User: A methionine lies beside an arginine-bearing loop on the target, a bacterial CGGC domain-containing protein. How do mutations in a nanobody aimed there fare?

Target: MMTKVGIIGCKLRWDMGCPRYSSHVSCFLACMNKKGAFSNLEDPVVVSFCSCNGCPGKGRFEKAEIMKNDLKVDVIMLASCCYKPPKCTNIDQSARDIEEKLKIRVIRGTVTESCGEMSSKK

Starting nanobody: QLQLVESGGGLVQAGGSLRLSCTASGFAYSMGWFRQGPGKEREFVASISVKYGYTNYADSVKGRFTISRDNAKNTLYLQMNSLKSEDTAVYYCAAEREYPYDDEDYYEDDYYWGKGTRVTVSS

Predicted structure:
């Protein structure tokens, strides 16, 4: 059973350039190889991947709403870069707002394990 | 374990110029500059990919700031011209290290930050 995933990353990371020339390949490879937070998902497939529009998390909720309602994702993942220093100041509140208002599962992390707060193991 | 050391910050009058430097202790995949002004969130300024030299700039600094790198010295530069009071901030060097795809640890935390150098632009 395929799990349709939407990923929302950090604008700072996107502007810096994610690994391998801003290809964002680390999140895609983690999904394909079921690593990190993808390891507990059944047949995960990334169907949408974007960043917020600027600090702190501008536009993130609206993008999550589009992913849920228009793109029909099963889960929204907040990419690990949102949690790396400097951690996005409103990321935890965004995760709660998306879960509660959109009624969709939110996973906190991508390339690092999500744990319901056991966020990283390395 | 990549260490980043910034230098070149200081006090400068509006319209003036400064050049920031950041020396890395090892190989970096990409490097960039961020800044944090008083009471503001840290924001992106500019980045450069180390291997191919692709650059990216925040809109607020385009045409005024130039990022460059000296591969032999493993040193990142930010030439800041036509400085404005809005450019007052602590400037941080950042670098990313790439881990191999097939290494089981290759998706771990790969961002490193310097301690910052202060730039103050006076009127």
């Amino acid at each position: 059973m395929m799990t349709k995933v939407g990923i929302i990353g950090c604008k700072l990371r996107w502007d810096m350039g994610c690994p391998r020339y801003s290809s964002h390949v680390s999140c895609f490879l983690a999904c394909m190889n079921k690593k990190g937070a993808f390891s507990n998902l059944e047949d995960p497939v990334v169907v949408s991947f974007c960043s917020c529009n600027g600090c702190p998390g501008k536009g993130r909720f609206e993008k999550a709403e589009i992913m849920k309602n228009d793109l029909k994702v099963d889960v929204i993942m907040l990419a690990s870069c949102c949690y790396k220093p400097p951690k996005c100041t409103n990321i935890d509140q965004s995760a709660r707002d998306i879960e509660e208002k959109l009624k969709i599962r939110v996973i906190r992390g991508t390339v690092t394990e999500s744990c319901g707060e056991m966020s990283s193991k390395k | 374990q990549l260490q980043l050391v910034e230098s070149g910050g200081g006090l400068v009058q509006a319209g003036g110029s400064l050049r920031l430097s950041c020396t890395a202790s090892g190989f970096a995949y990409s490097m960039g500059w961020f800044r944090q002004g008083p009471g503001k969130e840290r924001e992106f300024v500019a980045s450069i990919s180390v291997k191919y030299g692709y650059t990216n700039y925040a809109d607020s600094v385009k045409g005024r700031f130039t990022i460059s790198r000296d591969n032999a010295k493993n040193t990142l530069y930010l030439q800041m011209n036509s400085l404005k009071s809005e450019d007052t901030a602590v400037y941080y060097c950042a670098a990313e290290r790439e881990y191999p795809y097939d290494d089981e640890d290759y998706y771990e935390d790969d961002y490193y930050w310097g301690k910052g150098t202060r730039v103050t632009v006076s009127s």

Expert: Every structure and outcome here is computed, with no affinity measurements behind it. Each mutant is compared with the parent, the best design so far. Mutations are always in the nanobody, which is numbered sequentially.

User: What does tryptophan in place of Tyr107 do?

Expert: It scores level with the parent, which stays. The pose shifts, and the larger ring keeps target Val111 while exchanging Leu29 for Ser80, Cys81 and Thr112, apparently an even trade.

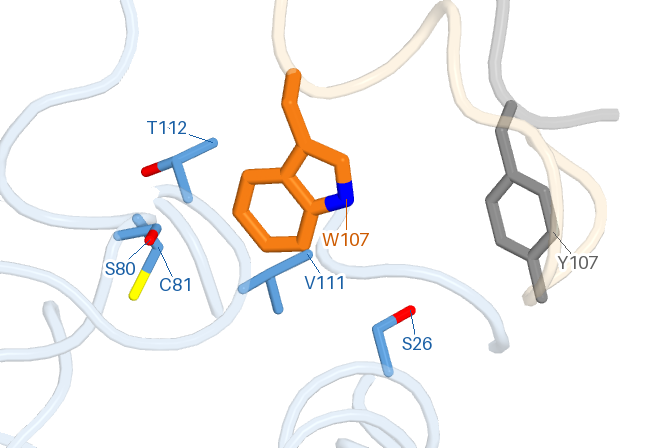
Tryptophan (orange) in place of Tyr107 (gray), with target Ser80, Cys81, Val111 and Thr112 (blue). Dashes in these pictures mark polar contacts in a single prediction; the description keeps to bonds found in a majority of the models.

User: Aspartate in place of Asn56, glutamine in place of Glu98 and serine in place of Tyr107?

Expert: This mutant scores below the parent and cannot be placed reliably. Losing Glu98's salt bridge to target Arg20, or Tyr107's packing against target Leu29 and Val111, may contribute.

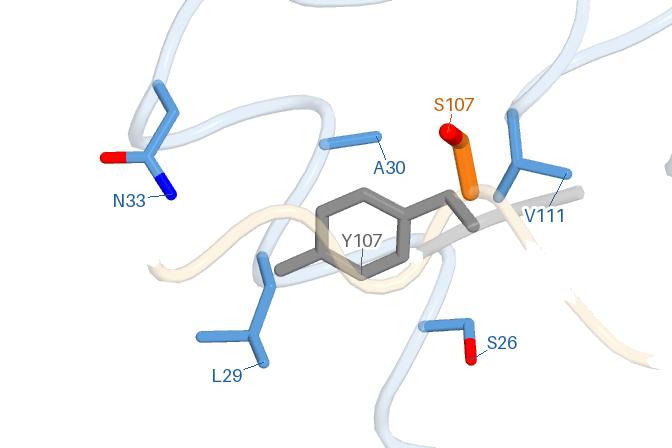
Serine in place of Tyr107, with target Leu29 and Val111.

User: Aspartate in place of Ser47, arginine in place of Glu96 and asparagine in place of Glu98?

Expert: The calculation strongly disfavors them, and the pose is uncertain. The parent's glutamates pair with target Arg13 and Arg20, and its serine hydrogen-bonds to target Asp15's backbone. Charge repulsion plausibly replaces attraction.

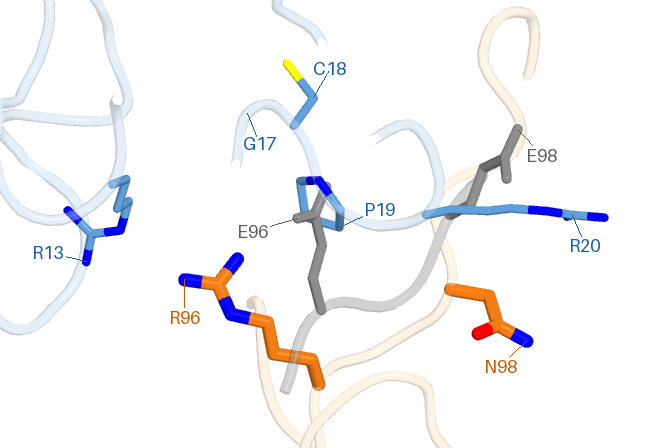
Arginine in place of Glu96 and asparagine in place of Glu98, with target Arg13 and Arg20.

User: Phenylalanine in place of Tyr29?

Expert: It scores above the parent and replaces it. Tyrosine lies against target Pro19, Arg20 and Tyr21 and hydrogen-bonds to Arg20's backbone. Phenylalanine, lacking the hydroxyl, keeps only the Arg20 packing, so the contacts don't explain the gain.

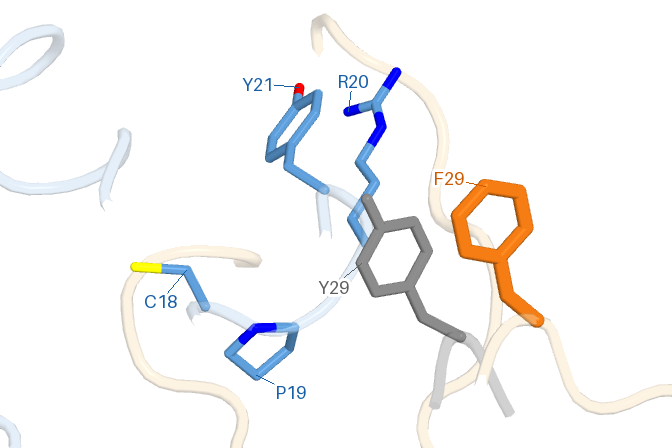
Phenylalanine in place of Tyr29, with target Pro19, Arg20 and Tyr21.

User: Isoleucine in place of Ser49?

Expert: That is disfavored. Serine has no consistent target partner, whereas isoleucine meets target Ser22. A branched hydrocarbon may suit that polar neighbor poorly.

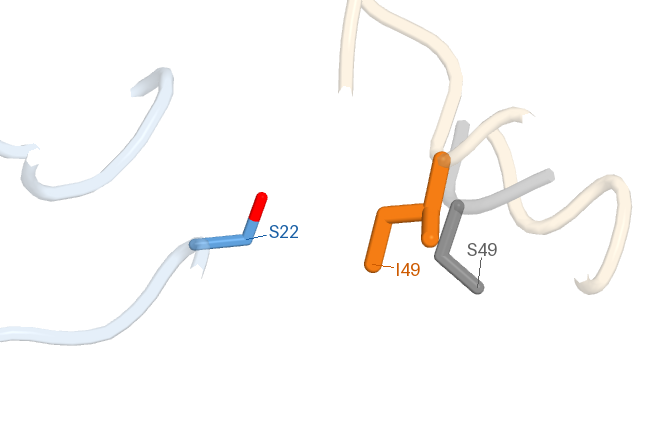
Isoleucine in place of Ser49, with target Ser22.

User: Glycine in place of Pro100?

Expert: It scores far below the parent, without a dependable pose. Proline only grazes target Arg20, so its value may lie in stiffening the binder's long loop, which glycine would loosen.

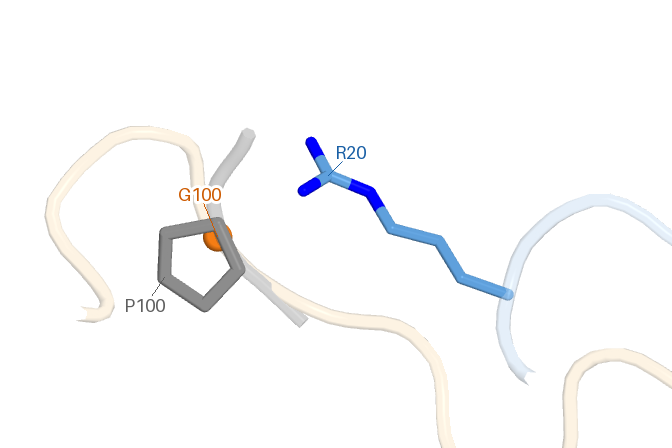
Glycine in place of Pro100, overlaid on the parent's pose, with target Arg20.

User: Leucine in place of Tyr106, asparagine in place of Tyr107 and tyrosine in place of Glu108?

Expert: Strongly favored, this mutant becomes the parent. Position 106 moves from target Arg20 and Tyr21 to Leu29, a hydrophobic match for leucine. Position 107 trades packing against target Leu29 and Val111 for a hydrogen bond to Val111's backbone. Position 108 loses its backbone hydrogen bond to target Lys84. No single mutation can take the credit.

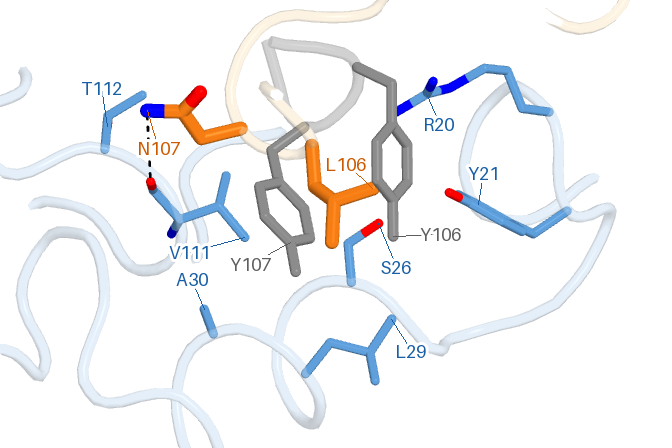
Leucine in place of Tyr106 and asparagine in place of Tyr107, with target Leu29 and Val111.

User: Isoleucine in place of Ser30?

Expert: The result is roughly a tie, so serine stays. A hydrogen bond to target Ser22 gives way to hydrophobic contact with target Met16, and the two may offset each other.

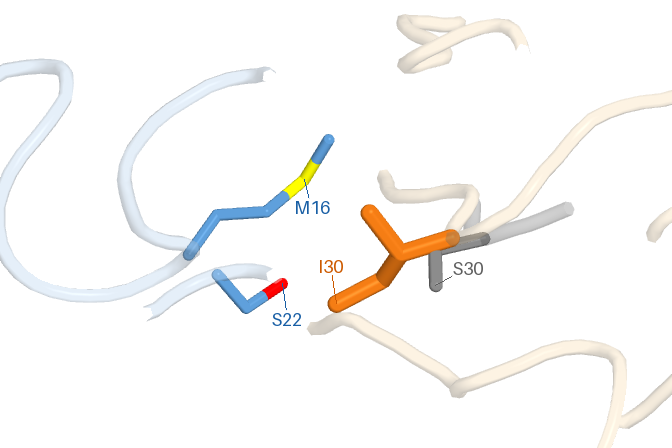
Isoleucine in place of Ser30, with target Met16 and Ser22.

User: Glycine in place of Pro100, tyrosine in place of Asn107 and aspartate in place of Tyr108?

Expert: Together they score far below the parent. Glycine's backbone hydrogen-bonds to target Arg20, where proline packs in the parent. Tyrosine swaps asparagine's hydrogen bond for packing against target Ala30, Lys35 and Val111, while aspartate finds no lasting partner. The pose shifts and binder Asp110 loses its salt bridge to target Arg13, possibly part of the cost.

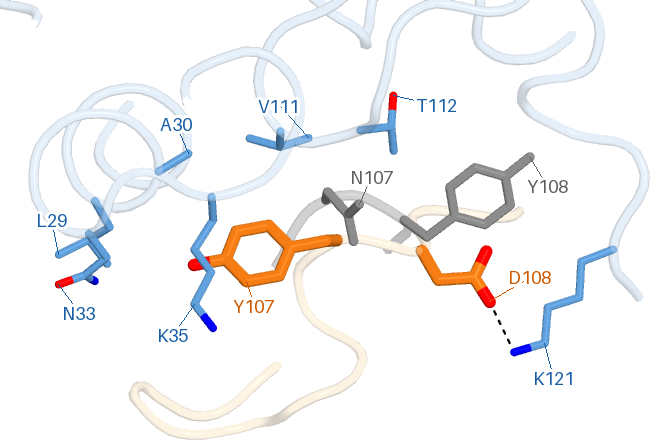
Tyrosine in place of Asn107 and aspartate in place of Tyr108, with target Ala30, Lys35 and Val111.

User: Tyrosine in place of Gly32, tyrosine in place of Asn107 and tryptophan in place of Asp110?

Expert: They are heavily disfavored, and no trustworthy pose emerges. Tryptophan cannot keep the salt bridge to target Arg13, and a ring at 32 might crowd target Met16, but the effects cannot be separated.

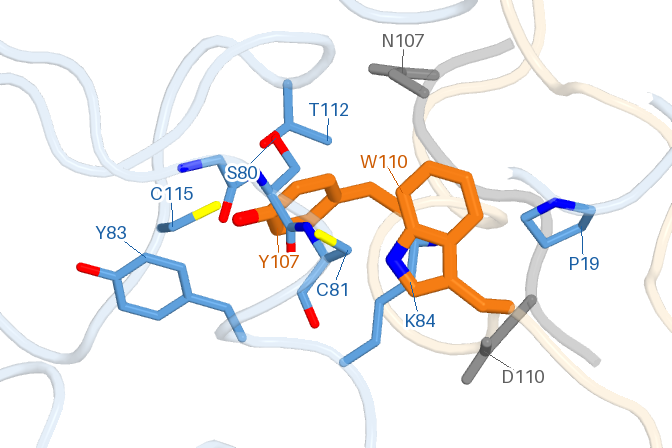
Tyrosine in place of Asn107 and tryptophan in place of Asp110, overlaid on the parent's pose, with target Lys84 and Thr112.

User: Histidine in place of Tyr111?

Expert: It scores far below the parent. Both rings rest against target Arg13 and Met16, but only tyrosine hydrogen-bonds to the target backbone at Arg13 and Gly17. Histidine probably cannot reach.

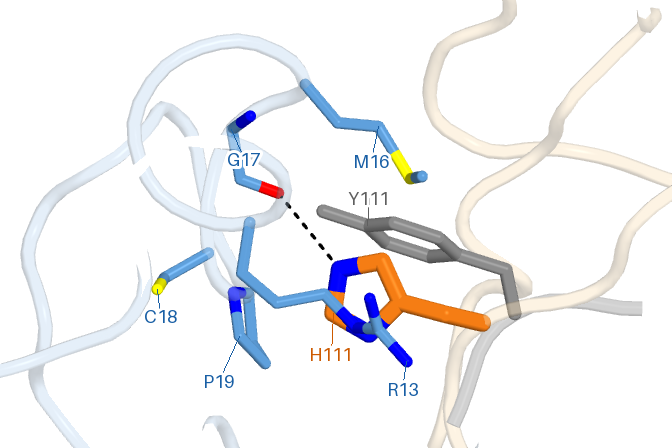
Histidine in place of Tyr111, with target Arg13, Met16 and Gly17.

User: Leucine in place of Tyr111?

Expert: The calculation disfavors it, though less severely. Leucine preserves the same packing but has no polar group to supply those hydrogen bonds.

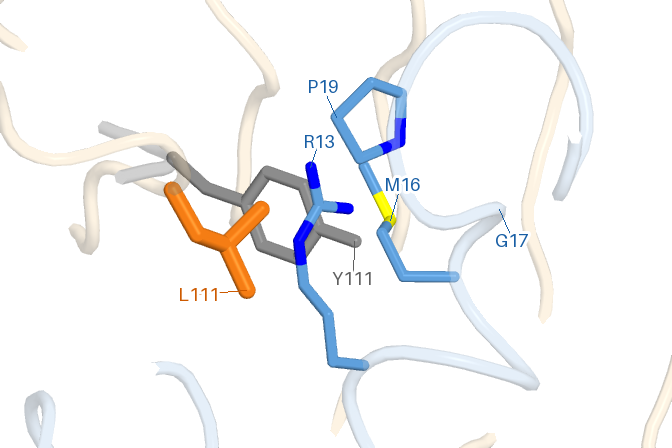
Leucine in place of Tyr111, with target Arg13 and Met16.

User: Tryptophan in place of Tyr111?

Expert: This falls far below the parent. Again the packing survives and the hydrogen bonds vanish, suggesting that tyrosine's well-placed hydroxyl matters more than aromatic bulk.

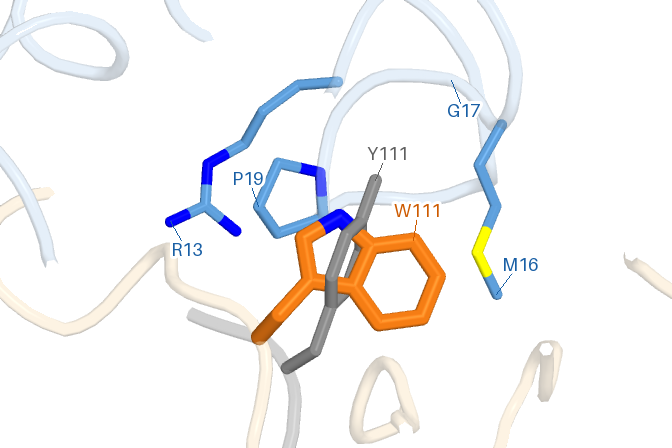
Tryptophan in place of Tyr111, with target Arg13, Met16 and Gly17.

User: Threonine in place of Asp109, serine in place of Asp110 and tryptophan in place of Tyr111?

Expert: The combination is strongly disfavored, its pose unresolved. It removes Asp110's salt bridge and Tyr111's hydroxyl, both directed at target Arg13. Tryptophan alone is already costly, so the other mutations' share is unclear.

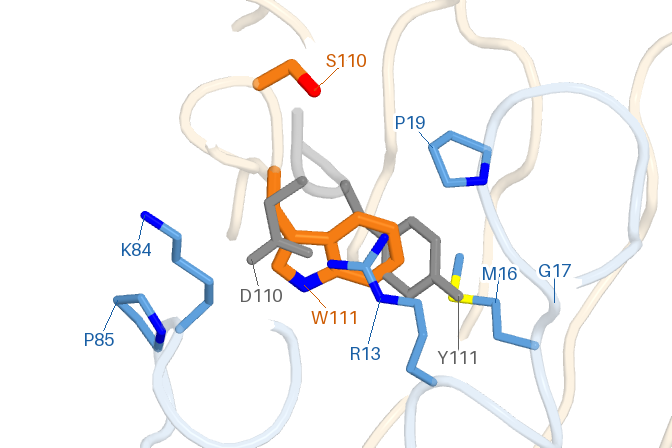
Serine in place of Asp110 and tryptophan in place of Tyr111, with target Arg13, Met16 and Lys84.

User: Threonine in place of Asp105, leucine in place of Tyr108 and glutamate in place of Asp110?

Expert: This mutant scores far below the parent. Positions 105 and 108 lose only marginal contacts, but glutamate loses aspartate's hold on target Arg13 and Lys84, hinting that length matters as well as charge. Binder Tyr111's bond to target Gly17 also disappears.

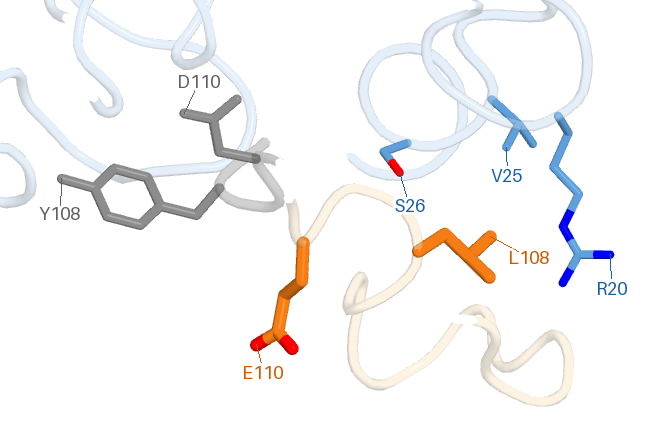
Leucine in place of Tyr108 and glutamate in place of Asp110, with target Arg20, Val25 and Ser26.

User: Serine in place of Asp109?

Expert: It is disfavored by a wide margin. Aspartate merely brushes target Pro19, while serine hydrogen-bonds to target Arg13, which also gains a salt bridge from binder Glu96. However, binder Tyr111 loses its bond to target Gly17, and binder Arg42 leaves target Leu12. Aspartate may help shape the loop.

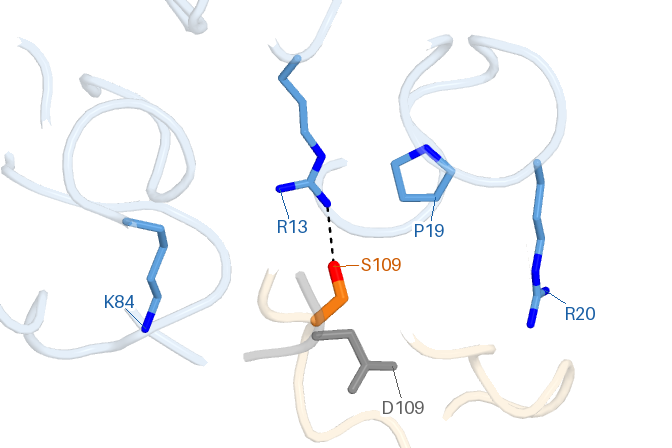
Serine in place of Asp109, with target Arg13 and Pro19.

User: Which design is best overall?

Expert: The one carrying Phe29, Leu106, Asn107 and Tyr108. It scores far above the start, with moderate confidence in its predicted interface.

Its sequence: QLQLVESGGGLVQAGGSLRLSCTASGFAFSMGWFRQGPGKEREFVASISVKYGYTNYADSVKGRFTISRDNAKNTLYLQMNSLKSEDTAVYYCAAEREYPYDDEDLNYDDYYWGKGTRVTVSS

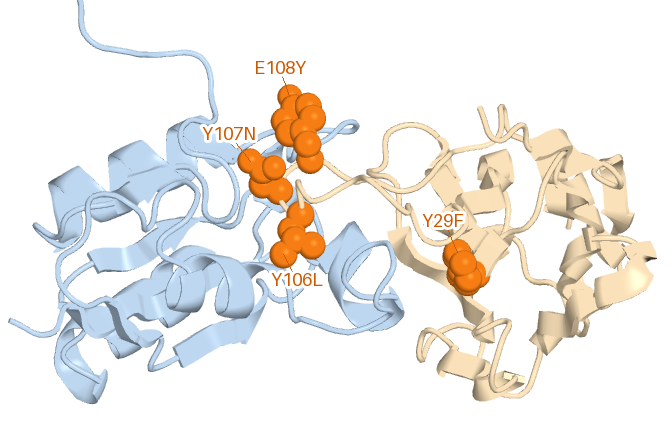
The final complex, with the target pale blue, the binder pale orange and side chains that differ from the start as orange spheres.

User: What does this target want from a binder?

Expert: The predictions favor aromatic cover for target Met16 from binder Phe34, Phe44 and Tyr111, with precise polar contacts alongside: tyrosine at 111 bonding to the target backbone, and a short acid at 110 pairing with target Arg13. They also favor phenylalanine at 29 and, as a set, hydrophobic Leu106 against target Leu29, Asn107's amide at target Val111, and Tyr108.

Keep binder Pro100 and Asp109, despite their modest contacts. The calculation disfavors isoleucine at 49, replacements at 111 that preserve only packing, and combinations that strip acids from around the target's arginines.